The target is barrier-to-autointegration factor from Bdelloidea: MSSTTSQKFRDFTSEPLKDKQLNEVPGLGPKLASNLEQSGITKAYELLGIYLTLLKNKEYFELWIRDNAGANRHQAKQCADSIDAFCSQFL

The starting design is a 90-residue minibinder: SLFLEYLAKGIEALLRVLRRMKKKGKKKKKIAKLLLKELEEYQKKLNENDEEFEESEDEEEYETFLYAMSLLAELIEVAKEIIDDDDDDS

Predicted starting complex, target first:
Amino acid sequence: MSSTTSQKFRDFTSEPLKDKQLNEVPGLGPKLASNLEQSGITKAYELLGIYLTLLKNKEYFELWIRDNAGANRHQAKQCADSIDAFCSQFL
Amino acid sequence: SLFLEYLAKGIEALLRVLRRMKKKGKKKKKIAKLLLKELEEYQKKLNENDEEFEESEDEEEYETFLYAMSLLAELIEVAKEIIDDDDDDS
């Protein structure tokens, strides 16, 4: 089933980002969130900013999440899809 | 704008990530190379829009743009340093 149909995805993409934590981002559970926090990223809005910095290039963002957080391909796609959908809705 | 505010936050976060990375391993260089390609393209696009922002009477927007540009330039330089870095142990 596509990640775009989950309640977590719908919640993330349907409301303002504010100070949401990393583990509120689809595809990012406690382990991946902890990995990102150790690298210096603490908030969902920082991931959004990174996506913008990468010119909304989903493939590059997915690779970056896989390399930097240790995400698998599915987790990275869930994260990228949710961030891209938020950008489309609010930016 | 909200876009520029998020952009600045992302660049700040990337700077922290790159500065905290240990200098060992091909992973650090791989990440830096990935970033550099996209960052240089973004710098080019933002430079093409520089006069448009300068002509805006929204001083806060223009200040945010200049801040983001300065952060982007710094990030590009950090990424280049990582790519050029020798990974030899000594």

The site is a largely helical surface of the target. The binder's first helix runs across target Tyr45, Leu48, Ile50, Leu52 and Thr53, and its Arg16 forms a salt bridge with target Glu46. The second helix meets target Leu55, Tyr60 and Asp67. All structures and binding effects described here are model predictions, and experiments might show otherwise. Each candidate carries substitutions in the binder and is compared with the working design, the best one up to that point.

## Candidate 1

Val17→Ala + Glu41→Arg is expected to reduce affinity. Val17 packs against target Ser39 and Ile41, whereas alanine makes only a backbone hydrogen bond to Ser39. Arg41 loses the glutamate's contact with target Leu55. Either loss could be responsible.

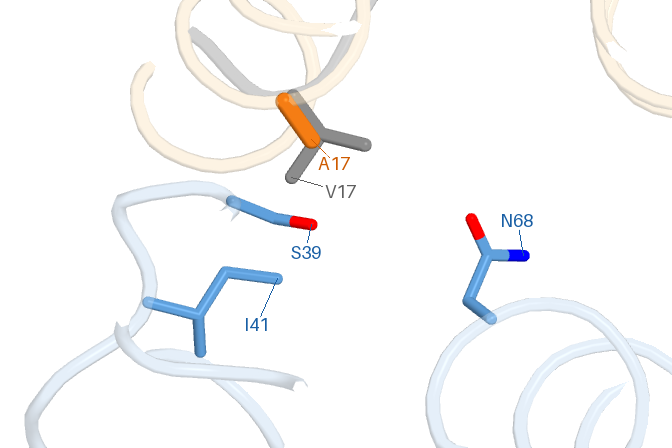
Val17→Ala beside target Ser39, Ile41 and Asn68, with the old side chain gray, the new one orange and target residues blue. In every panel, a dashed line is a polar contact in that particular model; a bond that most other predictions lack is treated as absent in the text.

## Candidate 2

Leu2→Ile leaves predicted affinity about the same. The first-helix contact with the target's terminal Leu91 becomes marginal, suggesting that it contributes little.

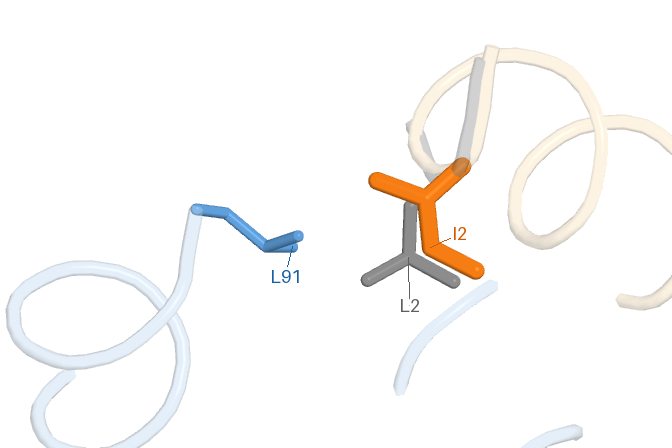
Leu2→Ile beside target Leu91.

## Candidate 3

With Lys30→Glu, no real change in affinity is expected. Lys30 only grazes target Asp67, and glutamate makes no lasting contact. Binder Lys27 gains a salt bridge to Asp67, which may offset the charge reversal.

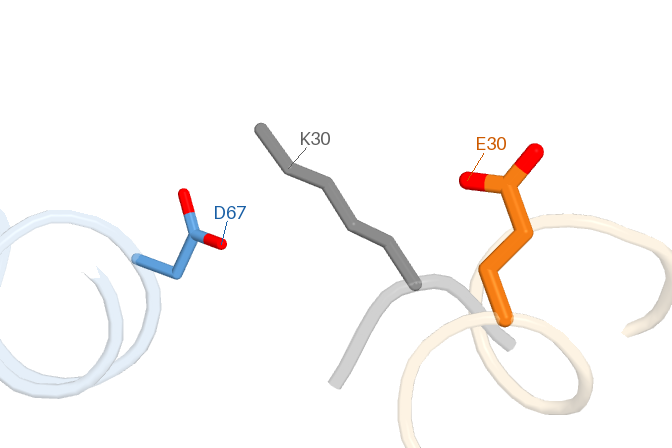
Lys30→Glu beside target Asp67.

## Candidate 4

Phe3→Leu + Leu14→Tyr + Arg20→His is expected to lower affinity. Leu3 still meets target Leu52. Tyr14 retains target Ile50, Thr53 and Trp64, adding a hydrogen bond to the last, while His20 trades target Gly40 for Gln38 and Ser39. These contacts do not explain the decline.

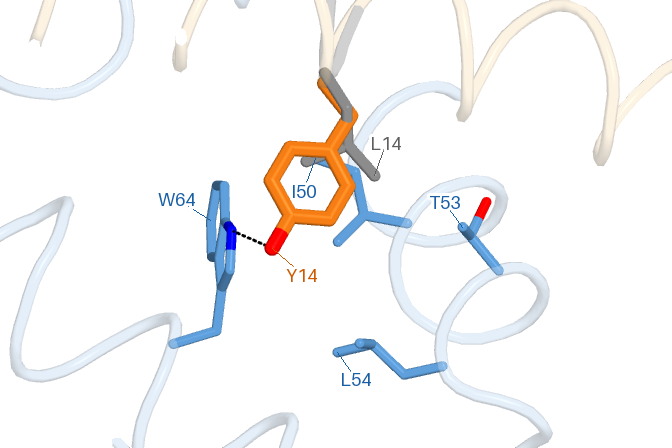
Leu14→Tyr among target Ile50, Thr53, Leu54 and Trp64.

## Candidate 5

Predicted affinity holds steady with Leu14→Ala + Tyr42→Phe. Phe42 preserves packing on target Thr53 and Leu55, so the hydroxyl seems dispensable. Ala14 gives up target Ile50, Thr53 and Trp64 at surprisingly little cost, although the two effects could cancel.

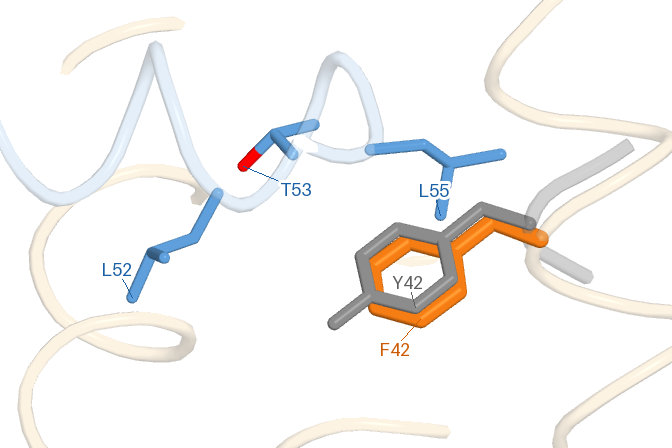
Tyr42→Phe beside target Leu52, Thr53 and Leu55.

## Candidate 6

Leu34→Ile is expected to have little effect on affinity. This second-helix position loses its packing against target Tyr60, a contact that appears to be expendable.

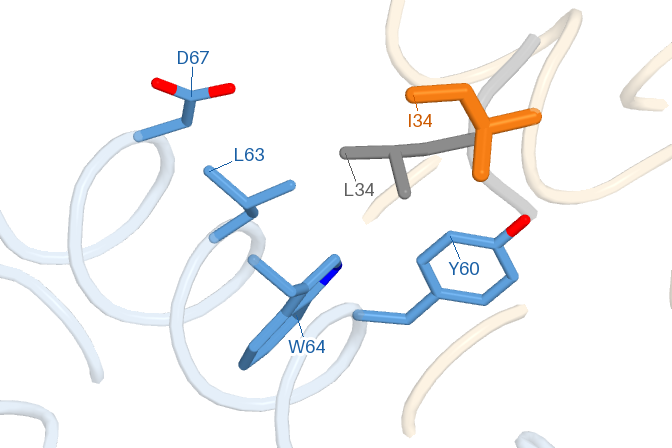
Leu34→Ile near target Tyr60, Leu63, Trp64 and Asp67.

## Candidate 7

A large reduction in affinity is expected from Ala13→Tyr + Ile31→Thr + Lys37→Tyr. The complex cannot be modelled reliably, so the new contacts are unknown. Ala13 lies against target Glu46, where a ring may not fit, and threonine shortens the side chain that rests on target Asp67. Lys37 has no stable contact to lose.

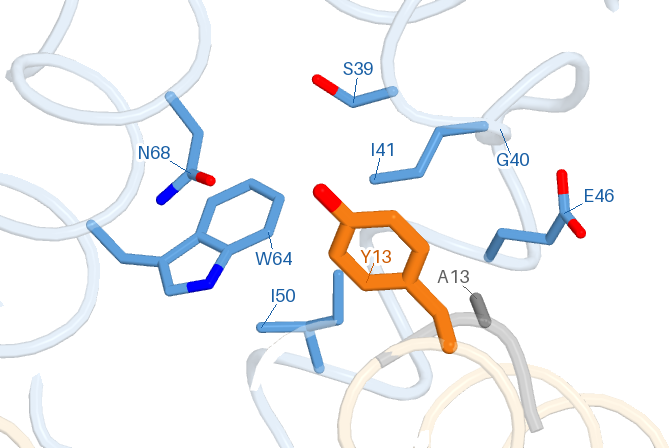
Ala13→Tyr near target Ser39, Glu46, Ile50 and Trp64.

## Candidate 8

Leu7→His + Leu75→Ile is expected to reduce affinity. His7 keeps target Leu52 but loses Thr53, as does binder Tyr42. In the third helix, Ile75 gives up a faint contact with the same threonine. A polar ring may suit this largely nonpolar patch poorly.

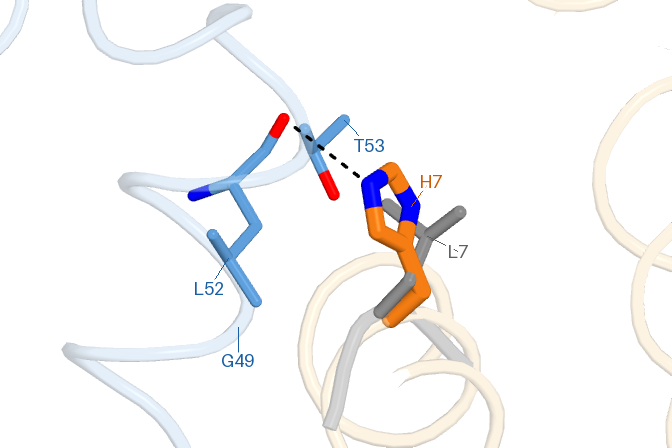
Leu7→His beside target Gly49, Leu52 and Thr53.

## Candidate 9

Glu38→Ala is expected to enhance affinity greatly. Glutamate packs only on target Tyr60, while alanine meets both Tyr60 and Leu54. Elsewhere, binder Ala13 gains target Ile50, Ile31 gains target Trp64, and Lys28 forms a salt bridge with target Asp67. Removing a charged group from this hydrophobic surface probably lets the helices settle closer. This candidate becomes the working design.

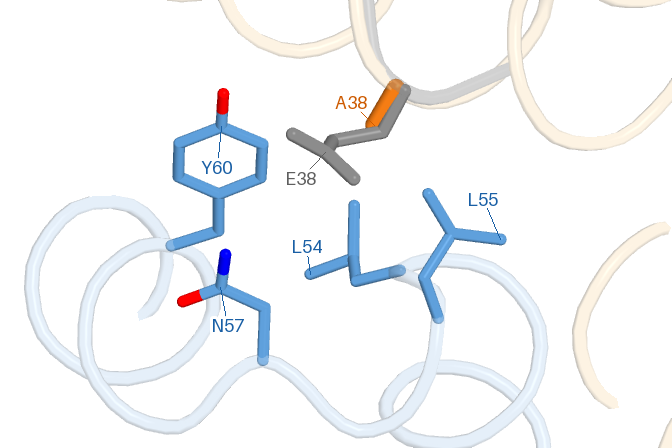
Glu38→Ala beside target Leu54, Leu55, Asn57 and Tyr60.

## Candidate 10

Leu7→Glu + Gly10→His + Tyr42→Met is expected to reduce affinity sharply, and no dependable binding geometry emerges. Gly10 sits just off target Glu46, Gly49, Ile50 and Thr53, probably leaving little room for histidine. Glu7 would bring a charge to target Leu52, and Met42 removes the ring on target Leu55. Any of these could contribute.

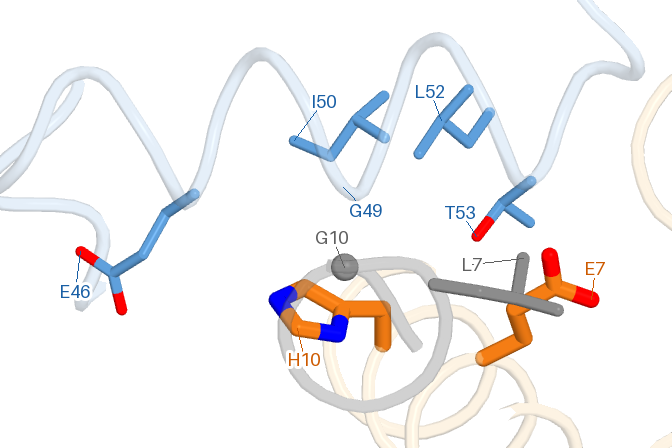
Gly10→His and Leu7→Glu near target Glu46, Gly49, Ile50, Leu52 and Thr53.

## Candidate 11

Enhanced affinity is expected from Leu39→Phe + Glu57→Asp. Leucine scarcely reaches target Thr53, but the larger ring packs against it. Binder Leu35 also gains target Leu54, and Arg20 gains target Ser39. Loop position 57 has no stable target contact in either form, making Phe39 the likelier cause, though it is not tested alone. Both substitutions enter the working design.

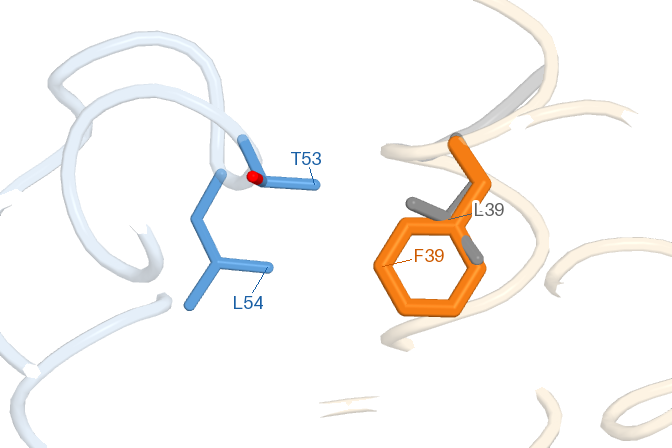
Leu39→Phe beside target Thr53 and Leu54.

## Candidate 12

For Leu7→Ile + Lys28→Ile, the expected reduction in affinity is large. Lys28, in the loop between the first two helices, holds target Asp67 through packing, a salt bridge and a hydrogen bond to its backbone. Isoleucine keeps none of these. Ile7 retains target Leu52 but loses Thr53, and binder Leu2 and Ile11 also lose contacts. The missing charge pair is a plausible cause, but is not isolated.

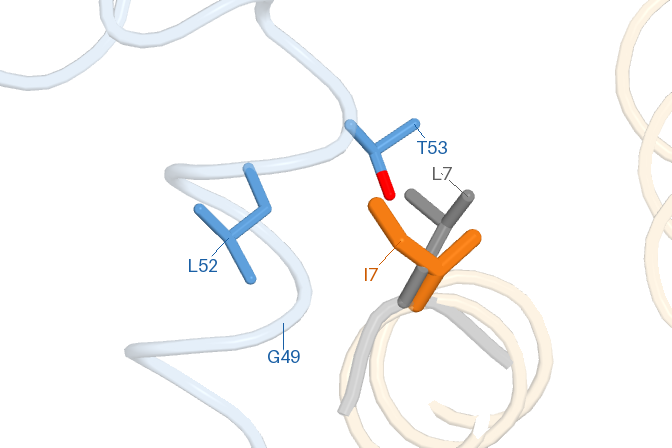
Leu7→Ile beside target Gly49, Leu52 and Thr53.

## Candidate 13

Phe3→Arg + Leu7→Val + Tyr42→Arg is expected to enhance affinity. Arg3 and Val7 both keep target Leu52, which binder Tyr6 now joins, and Val7 replaces packing on target Thr53 with a backbone hydrogen bond. Arg42 stays on target Leu55 and hydrogen-bonds to the backbone of Leu52. Arginine's long stem can pack while its tip remains polar. These gains may outweigh contacts lost by binder Ile11, Leu14 and Leu35. All three substitutions are carried forward.

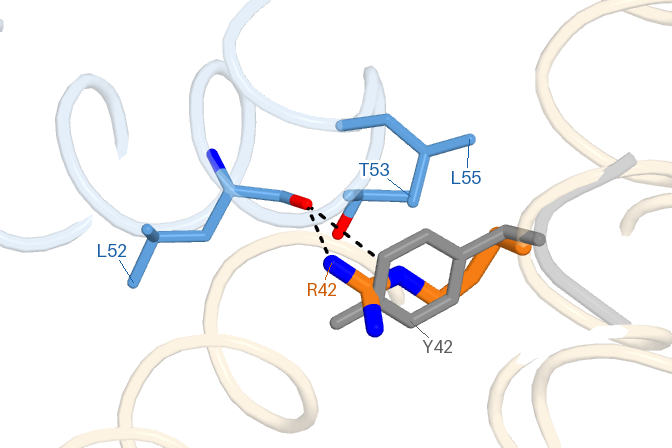
Tyr42→Arg beside target Leu52, Thr53 and Leu55.

## Candidate 14

Arg3→Ser + Arg16→Phe + Ala38→Gly leaves expected affinity essentially unchanged. Ser3 only brushes target Leu52, Phe16 rests on target Gly40 without the Glu46 salt bridge, and Gly38 has just faint contact with target Leu54 and Tyr60. New packing may compensate, since binder Leu34 reaches target Leu63, and Leu35 and Phe39 reach target Leu54.

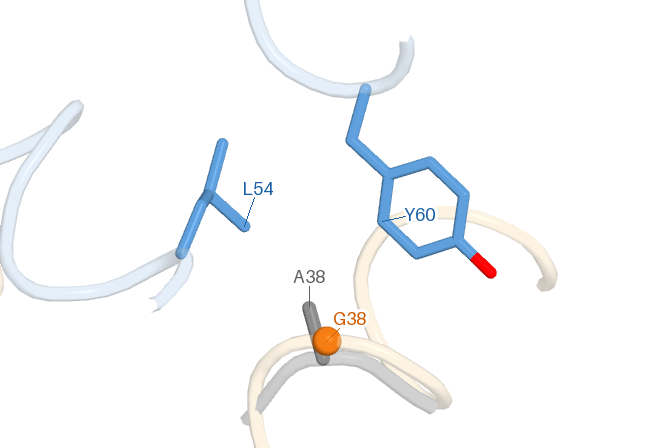
Ala38→Gly beside target Leu54 and Tyr60.

## Candidate 15

Little change in affinity is predicted for Arg42→Ile. Isoleucine packs on target Thr53 and Leu55 but cannot make the hydrogen bond to Leu52, and binder Ala38 loses target Leu54. That hydrogen bond therefore seems replaceable by packing.

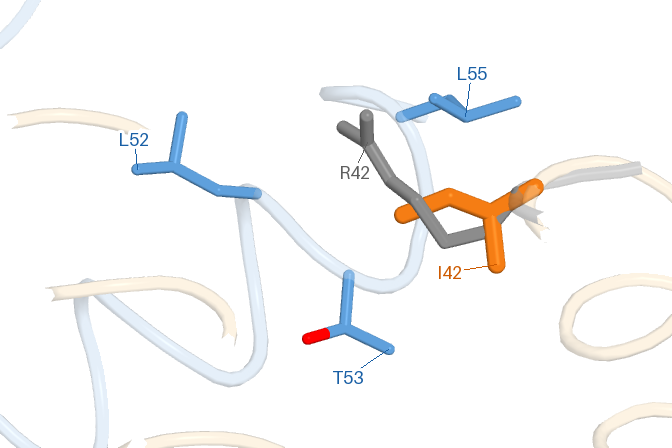
Arg42→Ile beside target Leu52, Thr53 and Leu55.

## Candidate 16

Val17→Lys + Lys37→Phe + Glu41→Asp is expected to reduce affinity substantially. Lys17 keeps target Ser39 but leaves Ile41 and hydrogen-bonds to Asn68. The shorter Asp41 hardly reaches target Leu55, and position 37 still only skims target Tyr60. Binder Val7, Ile31 and Ala38 each lose a contact, suggesting a wider shift in fit.

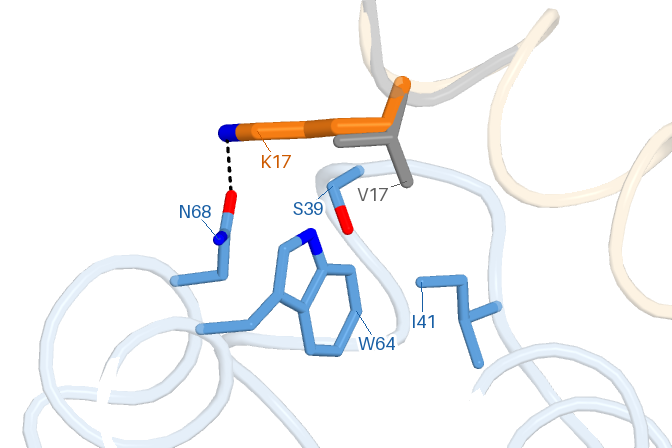
Val17→Lys among target Ser39, Ile41, Trp64 and Asn68.

## Candidate 17

With Leu35→Phe + Phe39→Met, affinity is expected to fall steeply. Both new residues add target Leu54 while keeping their partners, Trp64 and Thr53 respectively. However, binder Ala38 loses target Leu54, Ile31 loses target Trp64, and Leu14 loses target Thr53. The ring at 35 may displace its neighbours, or methionine may replace Phe39 poorly.

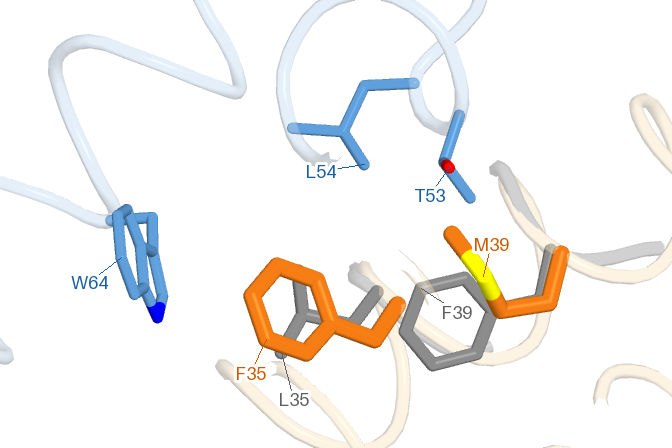
Leu35→Phe and Phe39→Met beside target Thr53, Leu54 and Trp64.

## Candidate 18

Val17→Glu + Arg20→Asp + Leu34→Met is expected to weaken affinity markedly. Glu17 exchanges target Ser39 and Ile41 for Asn68. Asp20 loses arginine's hydrogen bond to the backbone of target Gln38 and its packing on Ser39 and Gly40. Met34 adds target Leu63 to Tyr60, so the two acids are the likelier problem.

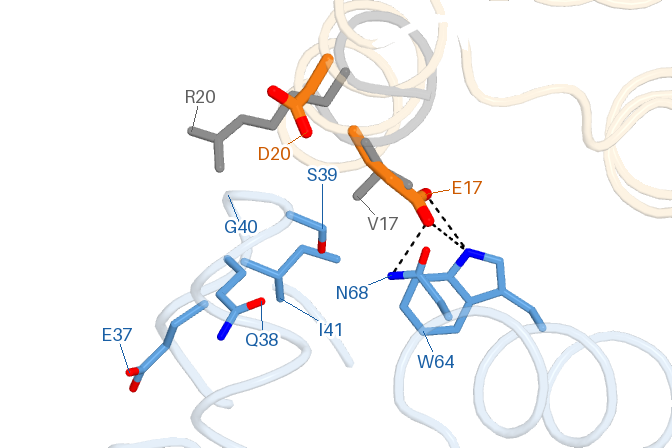
Val17→Glu and Arg20→Asp near target Gln38, Ser39, Gly40, Ile41 and Asn68.

## Candidate 19

Val17→Tyr + Leu35→Ile + Lys37→Phe is expected to reduce affinity by a wide margin. Tyr17 contacts target Ser39, Trp64 and Asn68, hydrogen-bonding to the last, but misses Ile41. Ile35 loses target Trp64, while Phe37 packs on target Tyr60. Binder Tyr6, Val7 and Ile31 also lose contacts. Every replacement of Val17 loses target Ile41, which suggests that this contact matters, although each comes with other substitutions.

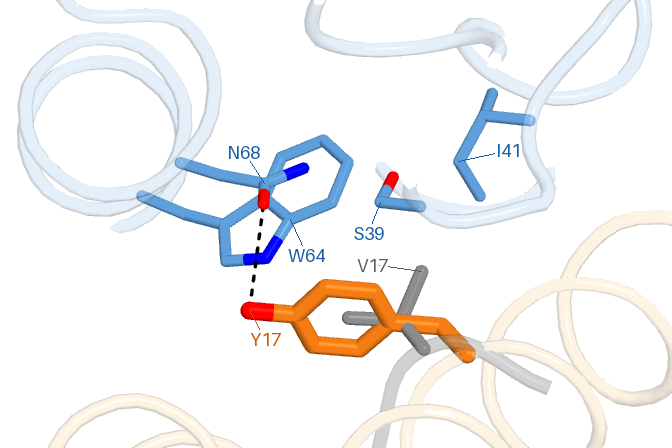
Val17→Tyr among target Ser39, Ile41, Trp64 and Asn68.

## What the predictions favor

The best design overall is candidate 13: SLRLEYVAKGIEALLRVLRRMKKKGKKKKKIAKLLLKAFEERQKKLNENDEEFEESDDEEEYETFLYAMSLLAELIEVAKEIIDDDDDDS

It differs from the start by Phe3→Arg + Leu7→Val + Glu38→Ala + Leu39→Phe + Tyr42→Arg + Glu57→Asp. Its interface is modelled with confidence, and its predicted affinity is much higher.

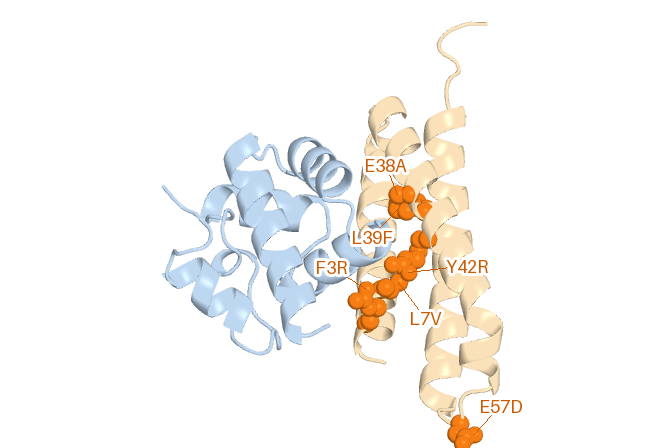
The final complex, with the target pale blue, the binder pale orange and side chains that differ from the start as orange spheres.

The predictions most clearly favor a small, uncharged residue at binder position 38, facing target Leu54 and Tyr60. On evidence from combined substitutions, they also favor phenylalanine at 39 against target Thr53, leucine at 35 against target Trp64, and valine at 7 against target Leu52. Compact Val17 suits target Ser39 and Ile41. Long basic side chains fit the polar margins, with Arg20 along target residues 38 to 40 and Lys28 at target Asp67. Position 42 accepts several side chains that cover target Leu55, and positions 2, 30 and 34 tolerate the single changes tried.

The combinations to avoid include those with bulky residues at binder positions 10 or 13, histidine or glutamate at 7, acids at 17 and 20, or a ring at 35 or 37, though individual blame remains uncertain. Added contacts alone do not ensure higher predicted affinity, and this surface appears to favor side chains that let both helices lie close against it.